# A nanobody against symmetrical bis(5'-nucleosyl)-tetraphosphatase

## The starting design and its pose

The starting design was a 118-residue nanobody set against a helix–loop–helix stretch near the C-terminus of the target, a symmetrical bis(5'-nucleosyl)-tetraphosphatase from Eubacteriales. The target sequence may represent a single domain of the enzyme. All structures and binding effects described here were computed, and none was measured.

Target sequence: MDERYLEIQTLLKKNLKKERYEHTLGVMYTAASLAMCHSANLHQAMLAGLLHDCGKYGTSKEQIERCKEKEISLTDAERMMPSLVHAKLGAYLAEYEYGIADDEILSAIRFHTTGRPEMTLLEKIIYIADYIEPGRREIPGLSAIRAAAFHNIDRAVALSAKGTIEYLNTAGKPIDAMTIETYAYYKKEETK

Starting nanobody: EVQLVESGGGLVQAGGSLRLSCAASGSISSLDLMRWYRQAPGKQRELVASILLEDLTKYVDSVKGRFTISRDNAENTLYLQMNSLKPEDTAVYYCWDQRVSDGGRIYWGQGTQVTVSS

The two are predicted to dock like this:
């Protein structure tokens, strides 16, 4: 393990709750496995996975206050969507506090909660790894998504976005526009 | 600035049907998440049905098989077809819209009363 990974893990363990930290390690190694399977850059996948939730500590209100302190602009829509806040904050922290200069890693962190249309392979890997990592509680369709992730990653994206939409609908919560756009873009892949 | 106006409520006997409409003042898109909520006297507002895209619908268990959510994007209108109505369906029904063009901003209608008599 690169000394850089150990330093980042130490900081994350200090800042994140235990369950969030364990999830983070799950995402890092799941992203590594997907990168090996799909011939993506292993270092990028591990580092993006390790840092994907680095902005997710404290309450949603505290995360918004942290954005204000860092002079990170938030729209009114972003303030109302906790998943948008911690992803934007996480990309900022990865760049300016963890020293990540790789825009592909930063973009994968930025869009890990919602995806987006026309994602890069790294973005798909992190989006999917976050959904399927081994520590996830059982949810409908999870095993099918896990299988698709290693066989047809675009289909895994479609199924994951659909699962997120169905979860938020069941909870009666709003659904961010980018998650809807992600599913609409990848929906055609469901039947492959 | 989106405005939502419900109509089609009223008094109906148990077993009857009503069709609610929600007219939106702006253009709606298949990407807009639209819902019906209801609030019975003395109770919290609850989700009844959701529609997204052409094929993603969700219903609360108590209305499954009886209610159908649909929309007509050309007429900027959301519908709720309510069949086999029961007294426990009595509530104010609200249209709800999360508009993609407004960055996911949420809009509520004013509500329409549905009363189902025994």
């Amino acid at each position: 393990m690169d000394e850089r990974y150990l330093e980042i893990q130490t900081l994350l363990k200090k800042n994140l709750k235990k369950e969030r930290y364990e999830h983070t390690l799950g995402v890092m190694y799941t992203a590594a496995s997907l990168a090996m399977c799909h011939s993506a850059n292993l270092h990028q996948a591990m580092l993006a996975g390790l840092l994907h939730d680095c902005g997710k500590y404290g309450t949603s209100k505290e995360q918004i206050e942290r954005c204000k302190e860092k002079e990170i602009s938030l729209t009114d829509a972003e303030r109302m969507m906790p998943s948008l806040v911690h992803a934007k904050l996480g990309a900022y922290l990865a760049e300016y506090e963890y020293g990540i200069a790789d825009d592909e890693i930063l973009s994968a962190i930025r869009f890990h909660t919602t995806g987006r249309p026309e994602m890069t392979l790294l973005e798909k890997i992190i989006y999917i790894a976050d959904y399927i990592e081994p520590g996830r509680r059982e949810i409908p369709g999870l095993s099918a998504i896990r299988a698709a992730a290693f066989h047809n990653i675009d289909r895994a994206v479609a199924l994951s976005a659909k699962g997120t939409i169905e979860y938020l609908n069941t909870a009666g919560k709003p659904i961010d526009a980018m998650t809807i756009e992600t599913y609409a873009y990848y929906k055609k892949e469901e039947t492959k | 600035e989106v405005q939502l106006v419900e109509s089609g409520g009223g008094l109906v006997q148990a077993g009857g049907s009503l069709r609610l409409s929600c007219a939106a003042s702006g253009s709606i898109s298949s990407l807009d998440l639209m819902r019906w909520y209801r609030q019975a006297p003395g109770k919290q507002r609850e989700l009844v049905a959701s529609i997204l895209l052409e094929d993603l619908t969700k219903y609360v268990d108590s209305v499954k098989g009886r209610f159908t959510i649909s929309r007509d994007n050309a007429e900027n209108t959301l519908y709720l077809q309510m069949n086999s109505l029961k007294p426990e369906d009595t509530a104010v029904y609200y249209c709800w819209d999360q508009r993609v063009s407004d960055g996911g901003r949420i809009y509520w209608g004013q509500g329409t009363q549905v009363t189902v008599s025994s």

Residues are numbered sequentially along each chain, without an antibody numbering scheme. The nanobody's CDR2 lay across the target's helices, from N169 and I165 over to I180, Y183 and K187. CDR3 followed the target loop around P174 and I175. CDR1 reached both helices and loop, and framework Y37 hydrogen-bonded to the backbone of target G172.

Each round made one edit to the parent sequence, meaning the best design up to that point, and was compared with it.

## The target loop and its flanking helices

Round 1 made the edit R35Q in CDR1. The arginine had hydrogen-bonded to target N169 and to the backbone of G172 and K173, while resting against G172. The edit was predicted to impair binding severely. Glutamine kept only the bond to N169, probably because it lacks the reach and the array of donors that let arginine engage the loop backbone as well.

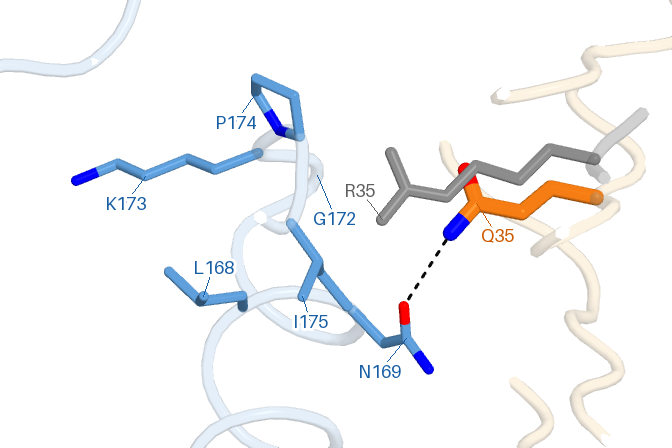
R35Q beside target N169, G172 and K173, with the old side chain in gray, the new one in orange and target residues in blue. Throughout, dashed lines are the polar contacts of just the one model drawn; a bond that most other predictions lack is treated as absent in the text.

Round 2 tried L56T in CDR2, where the leucine lay against target Y183. Predicted binding fell sharply, and the variant could not be placed reliably on the target. Threonine is shorter and more polar, so it may have covered the aromatic ring poorly.

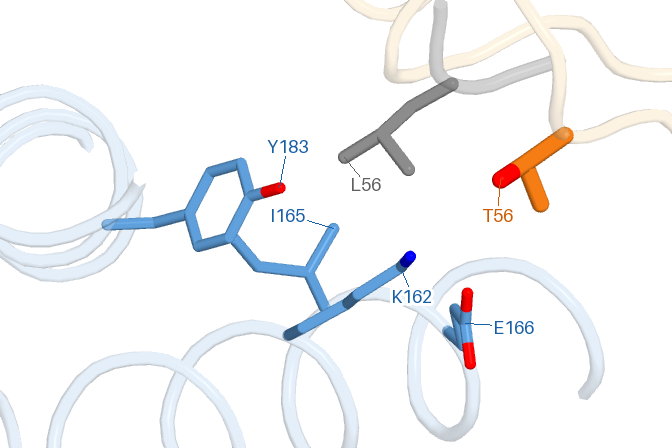
L56T with target I165, E166 and Y183.

In round 3, S50R replaced a CDR2 serine that hydrogen-bonded to target N169. This was predicted to impair binding greatly. No dependable complex emerged, and a plausible reason is that arginine was too bulky for a spot where a small hydroxyl had reached its partner.

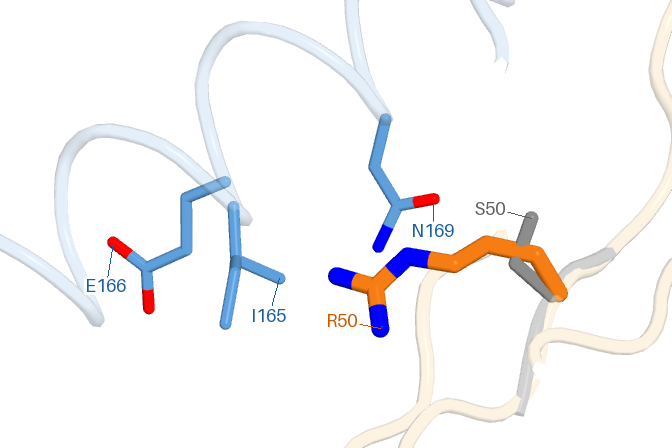
S50R laid onto the earlier design's pose, near target I165, E166 and N169.

Round 4 brought Q98V to CDR3. The glutamine had rested on target P174 and I175 and hydrogen-bonded to the I175 backbone. The model predicted much weaker binding and left the pose uncertain. Valine's side chain cannot form hydrogen bonds, which suggests that greasy contact alone was not enough along this loop.

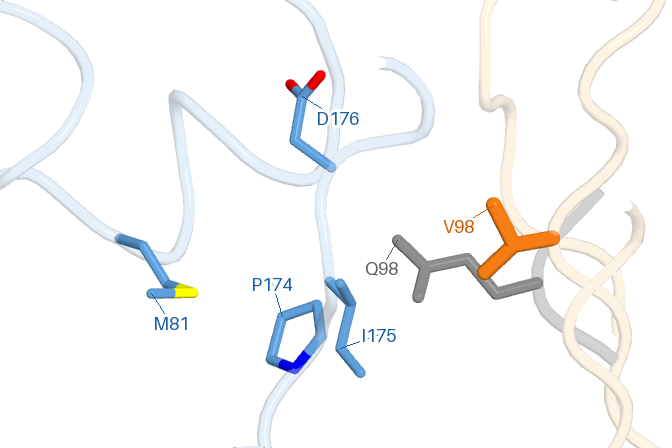
Q98V beside target P174, I175 and D176.

Round 5 tested L52W, at a CDR2 leucine nestled against target I165 and I180. A large impairment of binding was predicted. The variant found no convincing placement, perhaps because the rigid indole could not fit between the two helices.

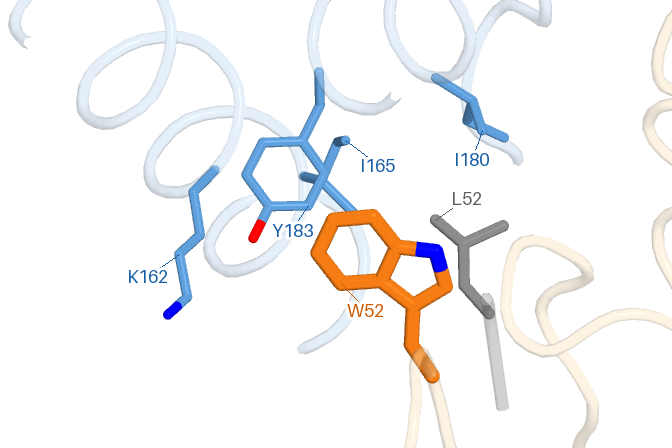
L52W among target I165, I180 and Y183.

## The helix face from A177 to K187

Round 6 introduced S30R in CDR1, where the serine had no consistent contact with the target. The edit was predicted to improve binding and was carried into the parent sequence. The arginine only grazed target A184, but the nanobody's E54 gained a salt bridge to target K187. The benefit may therefore have been indirect, through a small adjustment of the neighboring CDR2.

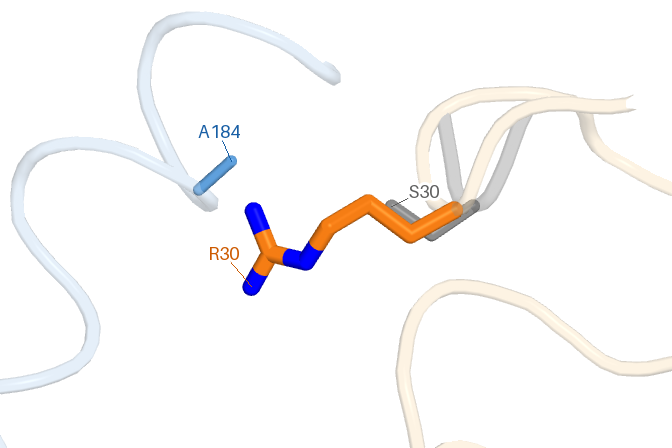
S30R near target A184.

Round 7 returned to the leucine on target I165 and I180 with L52I. Despite the similar chemistry, binding was predicted to suffer badly. Isoleucine kept I180 but lost I165, while nanobody L31 gained contact with target E181 and L56 settled on Y183. Taken with the tryptophan result, this suggests that the site is sensitive to shape as well as hydrophobicity.

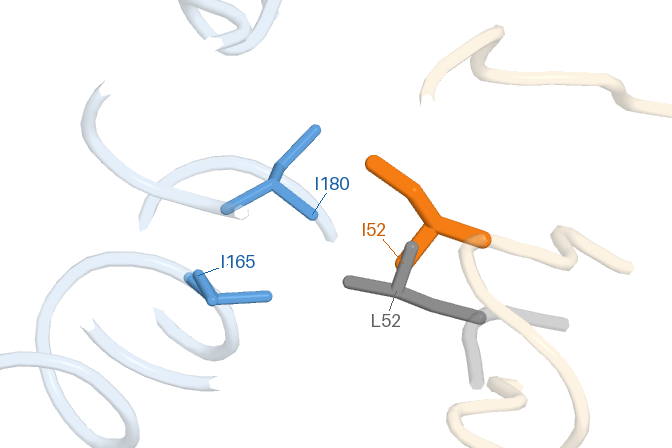
L52I with target I165 and I180.

In round 8, G104D added a side chain at a CDR3 position that had made no lasting target contact. Predicted binding improved, and the edit joined S30R in the parent sequence. The aspartate lay against target D176 and A177 and hydrogen-bonded to the A177 backbone. Carboxylates are good acceptors for exposed amides at the start of a helix, which may explain the gain despite the nearby acidic D176.

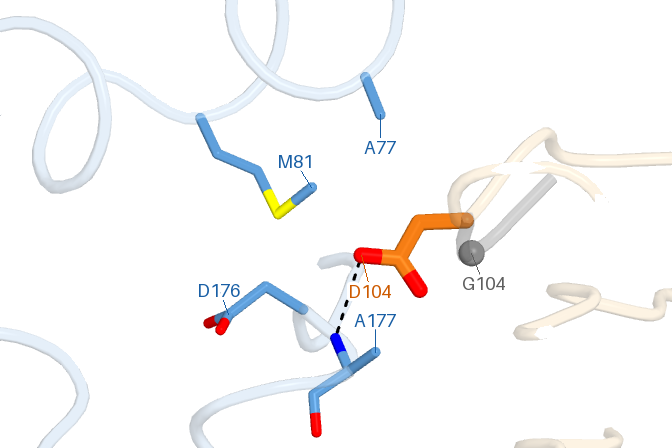
G104D with target A77, M81, D176 and A177.

Round 9 made V100F in CDR3, where the valine sat on target A177. The change was predicted to impair binding heavily. Phenylalanine still touched A177 and also reached E181, and nanobody L56 picked up target I165. The added contacts do not explain the loss, although a large ring beside a charged glutamate may have been a poor fit.

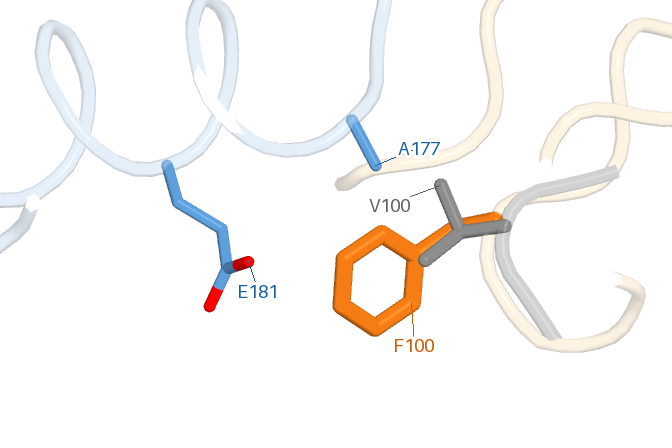
V100F beside target A177 and E181.

Round 10 tried D55L, replacing a CDR2 aspartate that formed a salt bridge with target K187. The prediction was for far weaker binding. Leucine made no stable target contact, though nanobody L53 gained one with A184. Losing the charge pair was the likely cause, even with E54 available next door.

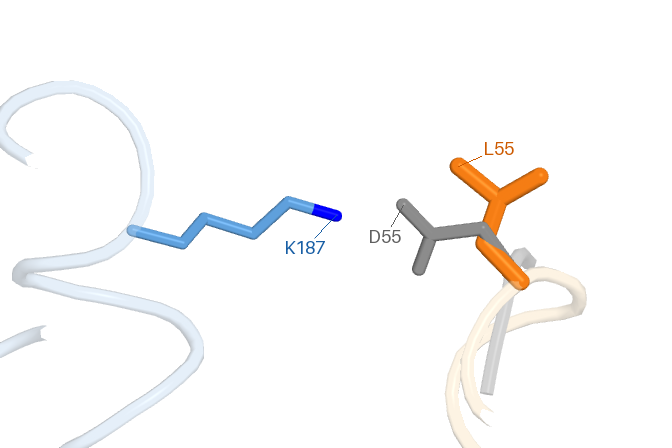
D55L near target K187.

## CDR positions in and around the contact surface

In round 11, D32L altered a CDR1 aspartate with no regular partner on the target. It was predicted to impair binding markedly, and the model could not settle on a pose. Target contacts offer no explanation, but the aspartate may have helped shape the loop between L31 and L33.

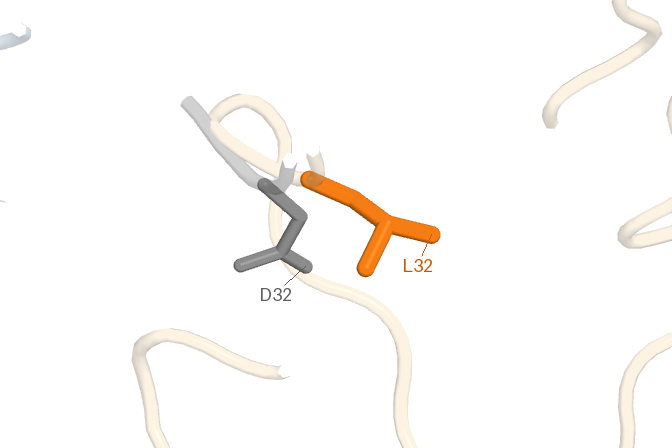
D32L, with no target residue close enough to be drawn.

Round 12 tested S101Y at a CDR3 serine that also lacked a steady target contact. Predicted binding declined, though less steeply than in the previous round. The tyrosine found no partner either, leaving the cause unclear.

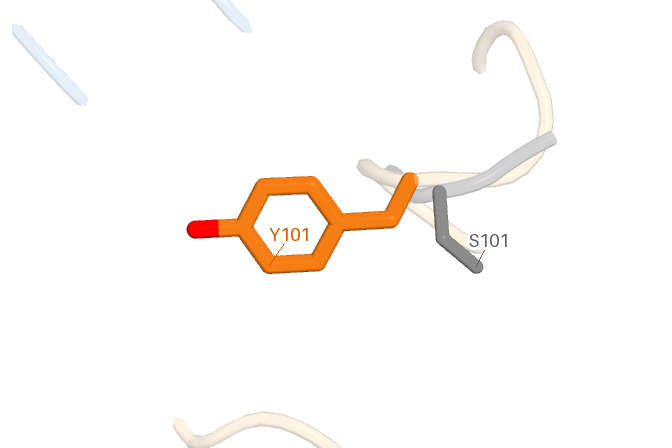
S101Y, with no target residue near enough to appear.

Round 13 made L53R in CDR2, whose leucine had leaned on target Y183. The edit was predicted to be very damaging to binding. No trustworthy pose resulted. Arginine would have put a positive charge on a largely hydrophobic patch near target K187, which probably suited neither.

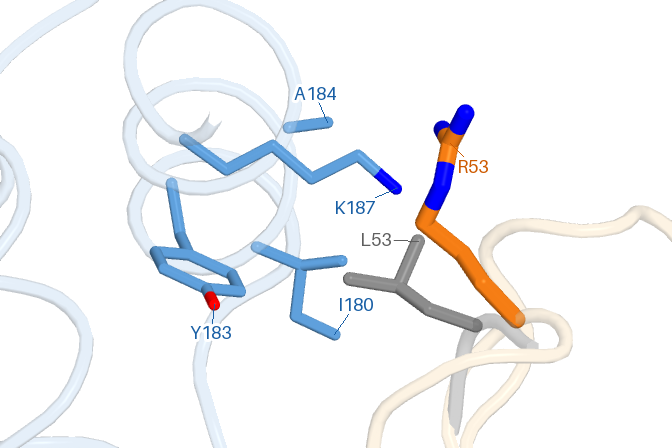
L53R with target I180, Y183, A184 and K187.

## The flanks at P174 and N169

Round 14 shortened a CDR3 side chain with I106V. In the parent sequence, the isoleucine touched target M80 and P174. The edit was predicted to impair binding. Valine held neither contact, while nanobody L53 gained target A184. The missing carbon was presumably needed to span the gap.

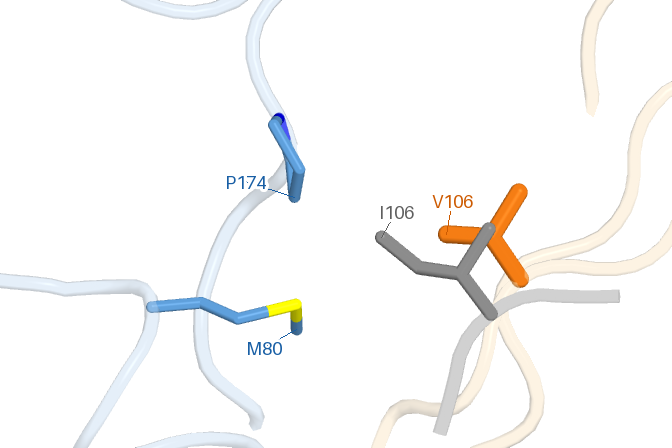
I106V near target M80 and P174.

Round 15 tried K58L in CDR2, where the lysine lay along target N169 and T170. The model predicted improved binding, and the edit was kept. Leucine retained N169, and framework L47 moved against that residue too. Nanobody L53 gained target A184, and D104 gained M81. In exchange, Y37 lost its bond to the G172 backbone, and D104 lost both its D176 contact and its bond to A177. Leucine may have packed beside N169 more comfortably than a charged lysine, but so much shifted that no single contact can take the credit.

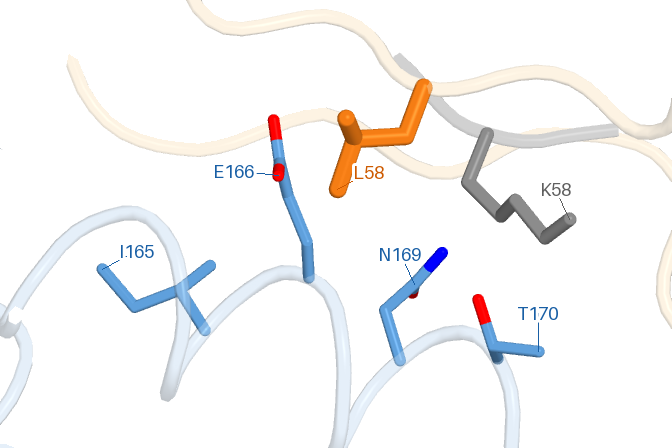
K58L with target I165, E166, N169 and T170.

## The final design

The best design combined S30R, G104D and K58L. It was predicted to bind far better than the starting nanobody, with a confidently modelled interface.

Final nanobody: EVQLVESGGGLVQAGGSLRLSCAASGSISRLDLMRWYRQAPGKQRELVASILLEDLTLYVDSVKGRFTISRDNAENTLYLQMNSLKPEDTAVYYCWDQRVSDGDRIYWGQGTQVTVSS

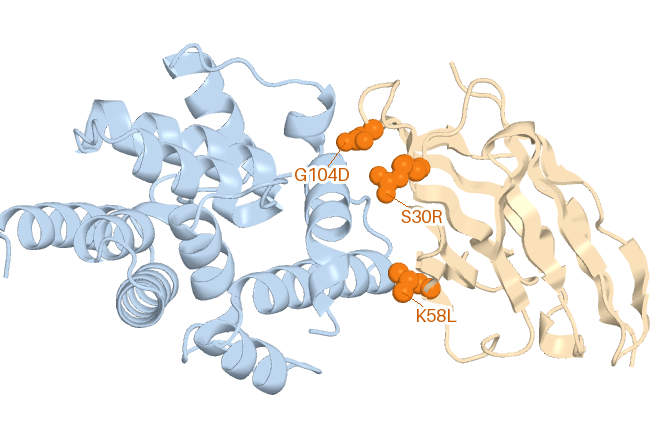
The final complex, with the target in pale blue, the nanobody in pale orange and side chains that differ from the start as orange spheres.

## What this target wants from a binder

The predictions favor long hydrogen-bonding side chains along the target loop, with nanobody R35 reaching the G172 and K173 backbone and Q98 reaching that of I175. Target N169 is best met by R35 and a small polar S50, with leucines at 47 and 58 alongside.

On the target's I180 and Y183 patch, the predictions favor the leucines at nanobody positions 52, 53 and 56. Target K187 calls for acidic partners, supplied by D55 and E54. In CDR3, compact V100 suits target A177, and isoleucine was preferred to valine at 106, although its contacts did not persist in the final model.

At the rim, the model favored R30 and D104. The aspartate ended up against target A77 and M81, so its earlier hydrogen bond may not be essential.

The changes to avoid are added bulk at nanobody positions 50, 52, 100 and 101, a beta-branched residue at 52, and polar or charged replacements at 53 and 56. The predictions also argue against removing the polar anchors at 35, 55 and 98, or swapping D32 for a hydrophobic residue merely because it does not touch the target.